User: My target is an LpdD-like chaperone-like domain-containing protein from Oscillospiraceae: MEAGSYRVSRSGITLEARAAALDEGLTVTVGGGRSHIGSVAIAQPRPSLRGDGSVSCTCSVWNQPGHKDEAVARPVAERLCRALNTVVVVTAGVHLPGADAAQIEAVERLAEELAEKLLEDQKPAG

My starting design is a 63-residue minibinder: MTLQEMYDFLVANKDKPITEKELKEIKKQAEKVLKKNGIDMKLSEDQSVKTLVVLFAAVIPAQ

A model of the two together, with the target as the first chain:
Amino acid sequence: MEAGSYRVSRSGITLEARAAALDEGLTVTVGGGRSHIGSVAIAQPRPSLRGDGSVSCTCSVWNQPGHKDEAVARPVAERLCRALNTVVVVTAGVHLPGADAAQIEAVERLAEELAEKLLEDQKPAG
Amino acid sequence: MTLQEMYDFLVANKDKPITEKELKEIKKQAEKVLKKNGIDMKLSEDQSVKTLVVLFAAVIPAQ
């Protein structure tokens, strides 16, 4: 299996994700029941200039106008990039018409949970 | 050119020495293909051919 499948839910909102590892990096696609891409995040690892062994990243993000999928794509891409020290591209197509602040916060929490699940699968149990 | 055709081109060239000029041309072509598929994204200077491989792998629809 070259791809993993993940599902997280909170407050009536469900995110579904598929991840695939390549020699060059990791792809993650996140959808809440849509096939449309509303956001793309490209995270690239960088060695810390401070020399402390940490990994930093740069992240480029594109959003379809009027979409809030960056609330998922960016944090997942950045967290995985720093943790795995590899290029990560996340696409997100989450349908949240008229989402209020509480729903956006729930989506942000789900994005964190999703990244944690992905990291558990990509690293040996410690 | 399709997303898949661009991906195949990037894979074929990911291990080759690439001049700055060649990389700029590859990025212009990649942006054109992305835009044709609804993703009007500008690529940054620090993105390599290998980064573009990952990008195109991510945006190809799961069919």
């Amino acid at each position: 299996m070259e791809a993993g499948s993940y599902r997280v839910s909170r407050s009536g909102i469900t995110l579904e994700a598929r991840a695939a590892a390549l020699d060059e990096g990791l792809t993650v696609t996140v959808g809440g029941g849509r096939s449309h891409i509303g956001s793309v995040a490209i995270a690239q690892p960088r060695p810390s200039l401070r020399g402390d062994g940490s990994v930093s990243c740069t992240c480029s993000v594109w959003n379809q106008p009027g979409h809030k999928d960056e609330a998922v794509a960016r944090p997942v891409a950045e967290r995985l990039c720093r943790a795995l020290n590899t290029v990560v591209v996340v696409t997100a197509g989450v349908h949240l018409p008229g989402a209020d602040a509480a729903q956006i916060e729930a989506v942000e929490r789900l994005a964190e949970e999703l990244a944690e699940k992905l990291l558990e699968d990509q690293k040996p149990a410690g | 050119m399709t997303l898949q055709e661009m991906y195949d081109f990037l894979v074929a060239n990911k291990d080759k020495p690439i001049t700055e000029k060649e990389l700029k041309e590859i990025k212009k072509q990649a942006e054109k293909v992305l835009k044709k598929n609804g993703i009007d994204m500008k690529l940054s200077e620090d993105q390599s051919v290998k980064t573009l491989v990952v990008l195109f792998a991510a945006v190809i629809p799961a069919q």

How does it sit?

Advisor: The binder's third helix lies across the target's strands, with Val54, Leu55 and Ala58 against target Val89. A binder loop sets Met41 among target Val40, Ile42, Ser60 and Trp62, while binder Lys14 and Asp46 form salt bridges with target Glu24 and Arg46. All structures and binding effects here come from computation, not measurement.

User: Does swapping lysine 14 to methionine, glutamine 47 to arginine and valine 54 to alanine undermine what this binder does well?

Advisor: Yes, predicted binding falls sharply, and no reliable pose emerges. Methionine cannot keep the salt bridge to target Glu24, and alanine probably underfills Val54's place against target Val87 and Val89.

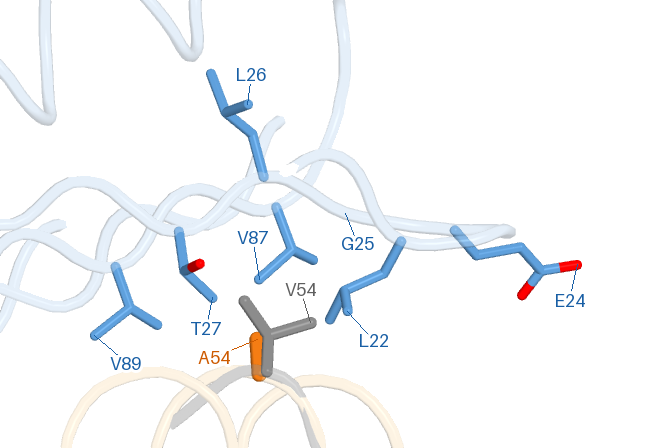
Valine 54 to alanine near target Val87 and Val89, with the old side chain gray, the new orange and target residues blue. These views use one predicted model apiece and draw its polar contacts as dashes; only those that persist from model to model count as bonds in the text.

User: Do aspartate 40 to alanine, methionine 41 to arginine and valine 54 to threonine bring stronger binding?

Advisor: No, predicted binding weakens greatly, leaving the pose uncertain. Arginine and threonine both bring polar groups to largely greasy sites, a plausible cause.

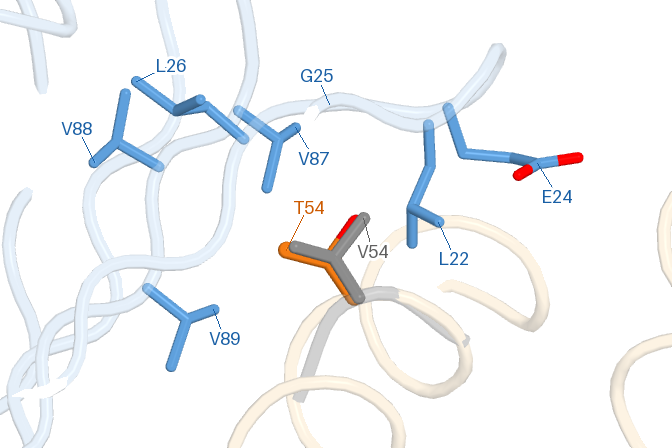
Valine 54 to threonine, overlaid on the earlier pose near target Val87 and Val89.

User: Identify the impact of lysine 14 to glutamate, aspartate 40 to glutamate and glutamine 47 to glycine.

Advisor: Computed binding strength drops steeply. The salt bridge to target Glu24 becomes a meeting of like charges, and the hydrogen bonds to target Trp62 and Ser60 disappear.

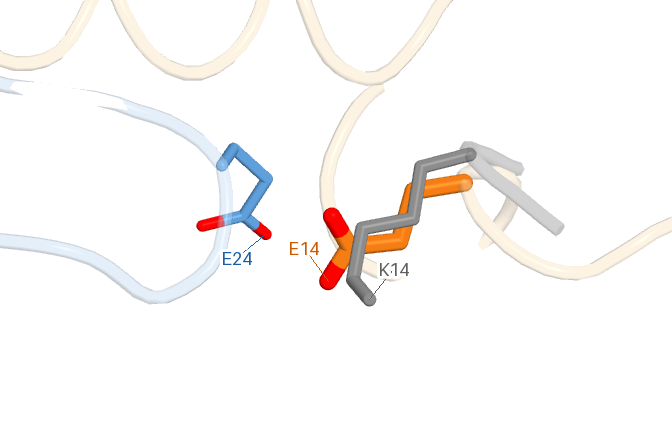
Lysine 14 to glutamate beside target Glu24.

User: Tell me whether aspartate 40 to arginine, glutamine 47 to asparagine and alanine 58 to isoleucine gain or lose affinity.

Advisor: This candidate loses predicted affinity. Ile58 reaches more of the target's strands, including Val28 and Thr91, but Arg40 and the shorter Asn47 give up the hydrogen bonds to target Trp62 and Ser60, which may outweigh that.

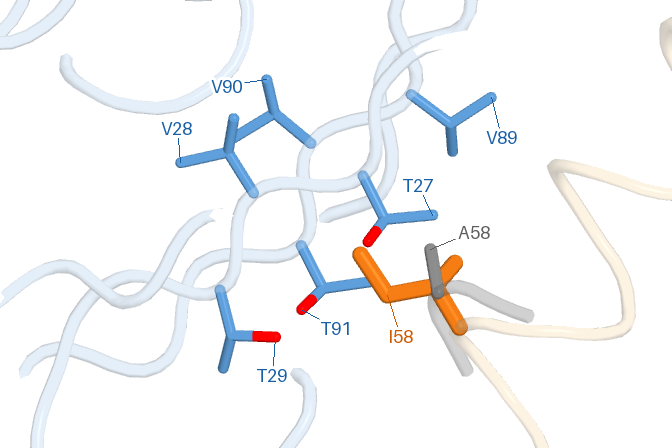
Alanine 58 to isoleucine near target Thr27, Val89 and Thr91.

User: Do isoleucine 39 to tyrosine, alanine 58 to proline and valine 59 to tryptophan undermine the current lead?

Advisor: Yes, they weaken modelled binding. Tyr39 adds contact with target Ile37, but Pro58 lets go of target Thr27 and Val89, and Trp59 of Ile37. Proline may distort the helix here.

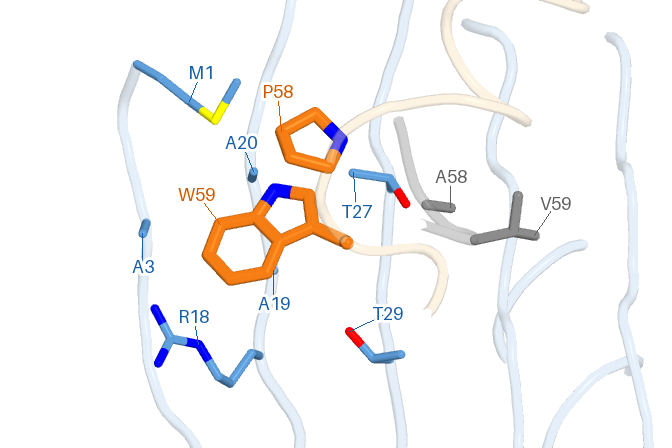
Alanine 58 to proline and valine 59 to tryptophan near target Thr27 and Thr29, with the old binder overlaid on the new pose.

User: Do aspartate 40 to proline, alanine 57 to lysine and proline 61 to alanine strengthen binding?

Advisor: Yes, stronger binding is predicted, and this becomes the current lead. Pro40 rests against target Trp62, replacing a hydrogen bond, and Lys57 lies along target Leu22 and Thr27, which alanine only grazed. Removing Pro61 may steady the helix end, where binder Ala62 now meets target Ile37 and Thr91. The swaps share the credit.

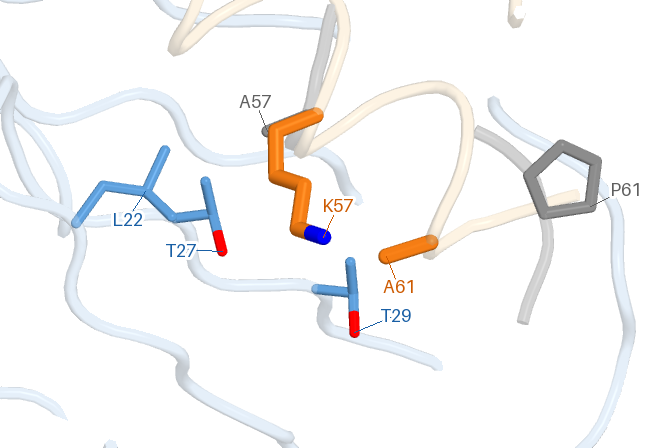
Alanine 57 to lysine and proline 61 to alanine near target Leu22, Thr27 and Thr29.

User: What is the impact of methionine 41 to isoleucine, valine 54 to lysine and lysine 57 to isoleucine?

Advisor: Expected binding strength decreases greatly, with no dependable pose. Lys54 would bring charge against the target's valines, and branched Ile41 may fit poorly where flexible methionine sits.

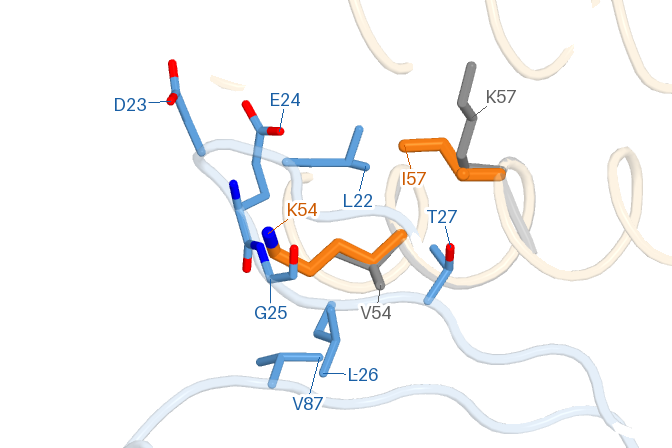
Valine 54 to lysine and lysine 57 to isoleucine, overlaid on the earlier pose near target Leu22, Glu24 and Val87.

User: Is affinity gained or lost with isoleucine 39 to tryptophan, methionine 41 to glutamine and serine 48 to lysine?

Advisor: Much predicted affinity is lost, and the placement is unresolved. Glutamine has roughly methionine's length, but its amide probably suits target Val40 and Ile42 poorly. Trp39 might also crowd target Trp62.

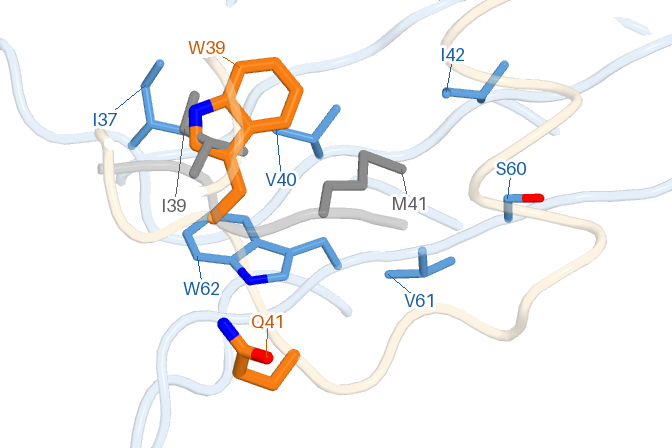
Isoleucine 39 to tryptophan and methionine 41 to glutamine, overlaid on the earlier pose near target Val40, Ile42 and Trp62.

User: Do isoleucine 39 to leucine, proline 40 to alanine and leucine 55 to phenylalanine undermine the current lead?

Advisor: Yes, computed binding declines. Leu39 loses target Ile37, and Ala40 only brushes target Trp62. Phe55 reaches target Val40 as binder Met41 loses it, suggesting they compete for space.

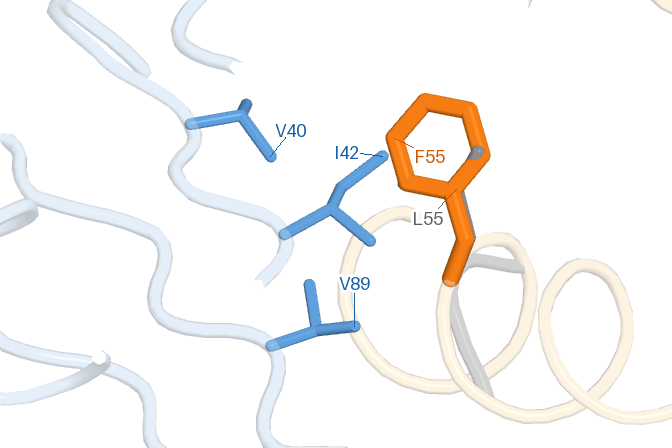
Leucine 55 to phenylalanine near target Val40, Ile42 and Val89.

User: Do isoleucine 39 to valine, lysine 50 to phenylalanine and threonine 51 to methionine bring stronger binding?

Advisor: No, predicted binding weakens. Val39 keeps its contacts, and Phe50 and Met51 both reach target Val87. However, Thr51's hydrogen bond to target Gln44 goes, as does binder Lys14's salt bridge. Target Glu24 thus loses both its lysine partners, which may be the greater cost.

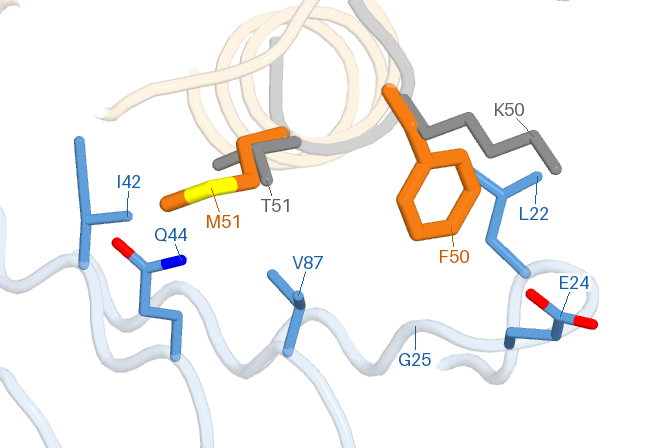
Lysine 50 to phenylalanine and threonine 51 to methionine near target Glu24, Gln44 and Val87.

User: Identify the impact of glutamine 29 to lysine, threonine 51 to isoleucine and alanine 62 to glycine.

Advisor: Predicted binding strength increases, making this the current lead. Ile51 trades threonine's hydrogen bond for nonpolar contact with target Val87 while staying against target Gln44, which gains a hydrogen bond from binder Gln47 and loses one from Asp46. Lys29 makes no lasting contact, and Gly62 touches the target less than alanine does. Ile51 seems the likeliest contributor, though it is not isolated.

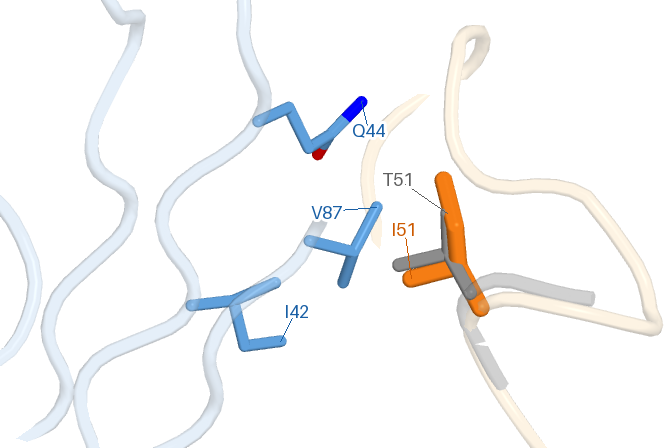
Threonine 51 to isoleucine near target Ile42, Gln44 and Val87.

User: Do methionine 41 to phenylalanine, aspartate 46 to glutamine and alanine 58 to tyrosine gain or lose affinity?

Advisor: They lose a great deal of modelled affinity, and no trustworthy pose remains. The rings may be too bulky for their sites, and neutral Gln46 cannot keep the salt bridge to target Arg46.

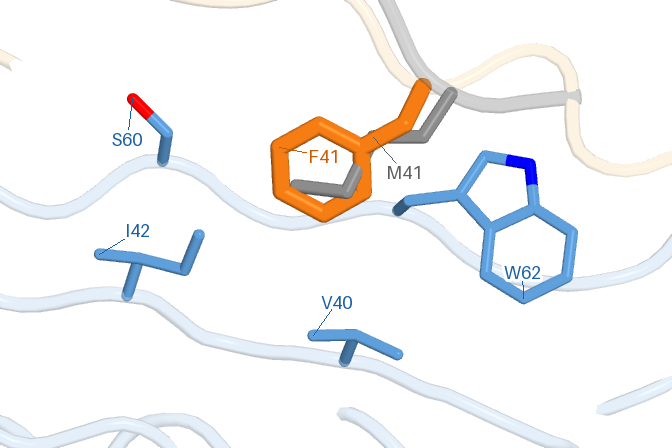
Methionine 41 to phenylalanine near target Val40, Ile42 and Trp62.

User: Do isoleucine 39 to glutamate, alanine 58 to glutamate and alanine 61 to proline undermine the current lead?

Advisor: Yes, severely in the prediction, which finds no firm pose. The glutamates would put charge against the target's nonpolar Ile37, Val40 and Val89, and proline may disturb the helix end.

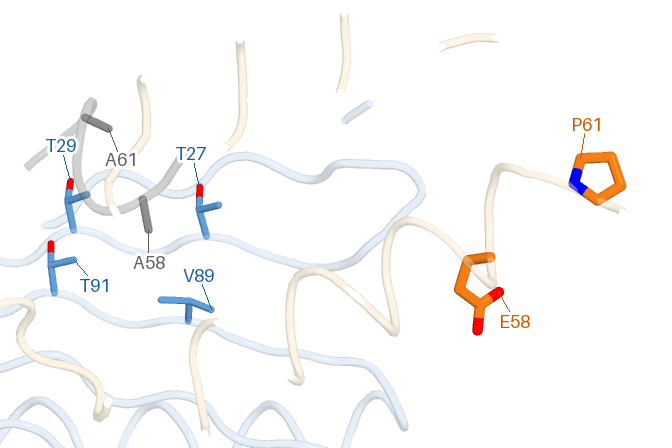
Alanine 58 to glutamate and alanine 61 to proline, overlaid on the earlier pose near target Thr27, Thr29 and Val89.

User: Do isoleucine 39 to proline, leucine 55 to methionine and lysine 57 to arginine strengthen binding?

Advisor: No, expected binding is far weaker, with the pose in doubt. Met55 and Arg57 are fairly conservative swaps, so Pro39 may be bending the loop away from target Trp62, but no contacts settle the cause.

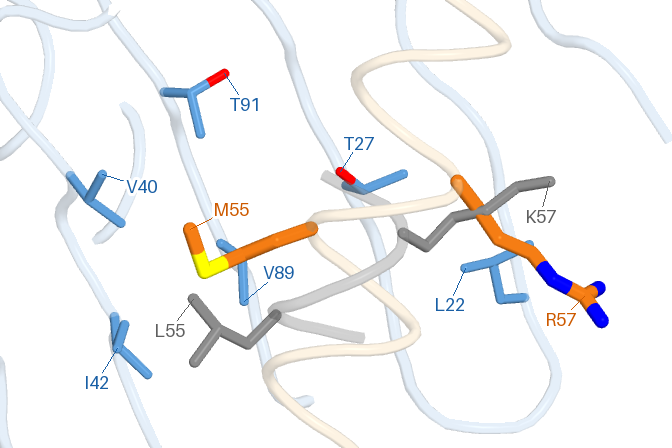
Leucine 55 to methionine and lysine 57 to arginine near target Leu22, Thr27, Ile42 and Val89.

User: What is the impact of isoleucine 39 to alanine, proline 40 to methionine and leucine 55 to phenylalanine?

Advisor: Computed binding strength decreases sharply, and the binder shifts. Met40 stays against target Trp62, but Phe55 leaves target Val89 for the region around Trp62, and Ala39 loses isoleucine's nonpolar contacts. New backbone hydrogen bonds to the target's Val61 to Asn63 stretch apparently cannot compensate, and binder Lys14's salt bridge also breaks.

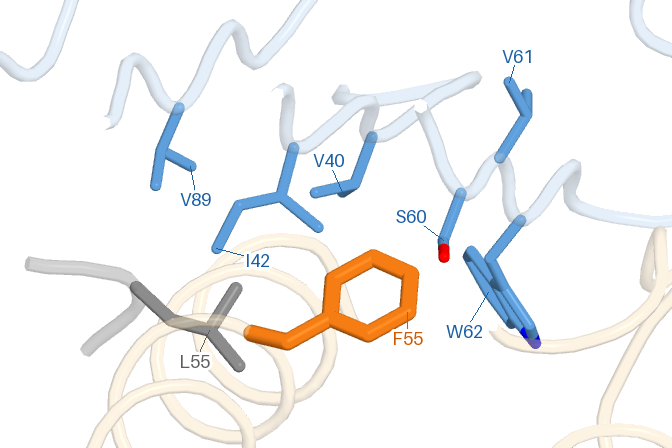
Leucine 55 to phenylalanine near target Ile42, Trp62 and Val89.

User: Is affinity gained or lost with lysine 14 to serine, glycine 38 to leucine and proline 40 to serine?

Advisor: Predicted affinity drops heavily, and no convincing pose forms. Serines give up the salt bridge to target Glu24 and the ring against target Trp62, while Leu38 may strain the loop.

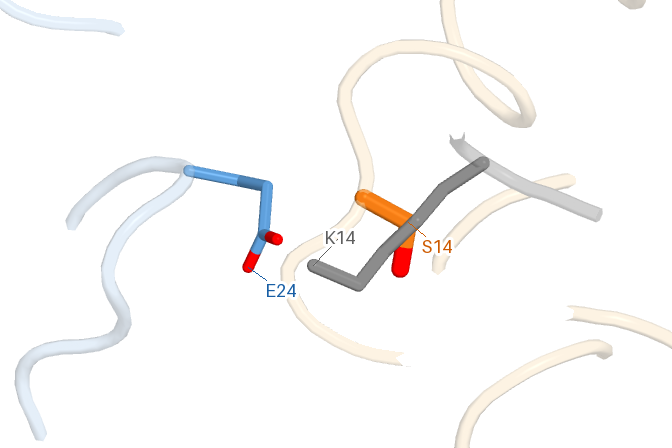
Lysine 14 to serine, overlaid on the earlier pose beside target Glu24.

User: Which design is best overall?

Advisor: The current lead, which has a confidently modelled interface and stronger predicted binding than the start. It carries Lys29, Pro40, Ile51, Lys57, Ala61 and Gly62: MTLQEMYDFLVANKDKPITEKELKEIKKKAEKVLKKNGIPMKLSEDQSVKILVVLFKAVIAGQ

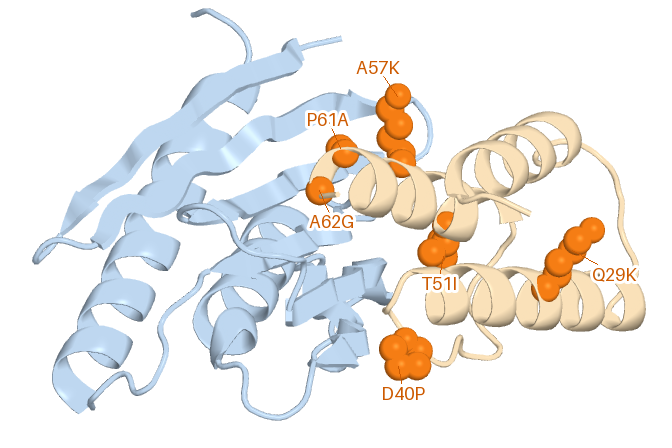
The final complex, with the target pale blue, the binder pale orange and changed side chains as orange spheres.

User: What does this target want from a binder?

Advisor: The predictions favor a closely fitted nonpolar core, though grouped swaps make each position's role an inference. On the binder's helix, that means Ile51, Val54, Leu55 and a small Ala58 over target Ile42, Val87 and Val89, with Lys57's long chain along target Leu22 and Thr27. In the loop, it means branched Ile39, compact Pro40 and flexible Met41 around target Trp62.

At the rim, they favor binder Lys14 and Lys50 beside target Glu24, Asp46 paired with target Arg46, and Gln47 hydrogen bonding to target Gln44 and Ser60. They disfavor polar or charged groups in the core, aromatic rings at binder positions 41, 55 and 58, proline late in the third helix, and negative charge facing target Glu24.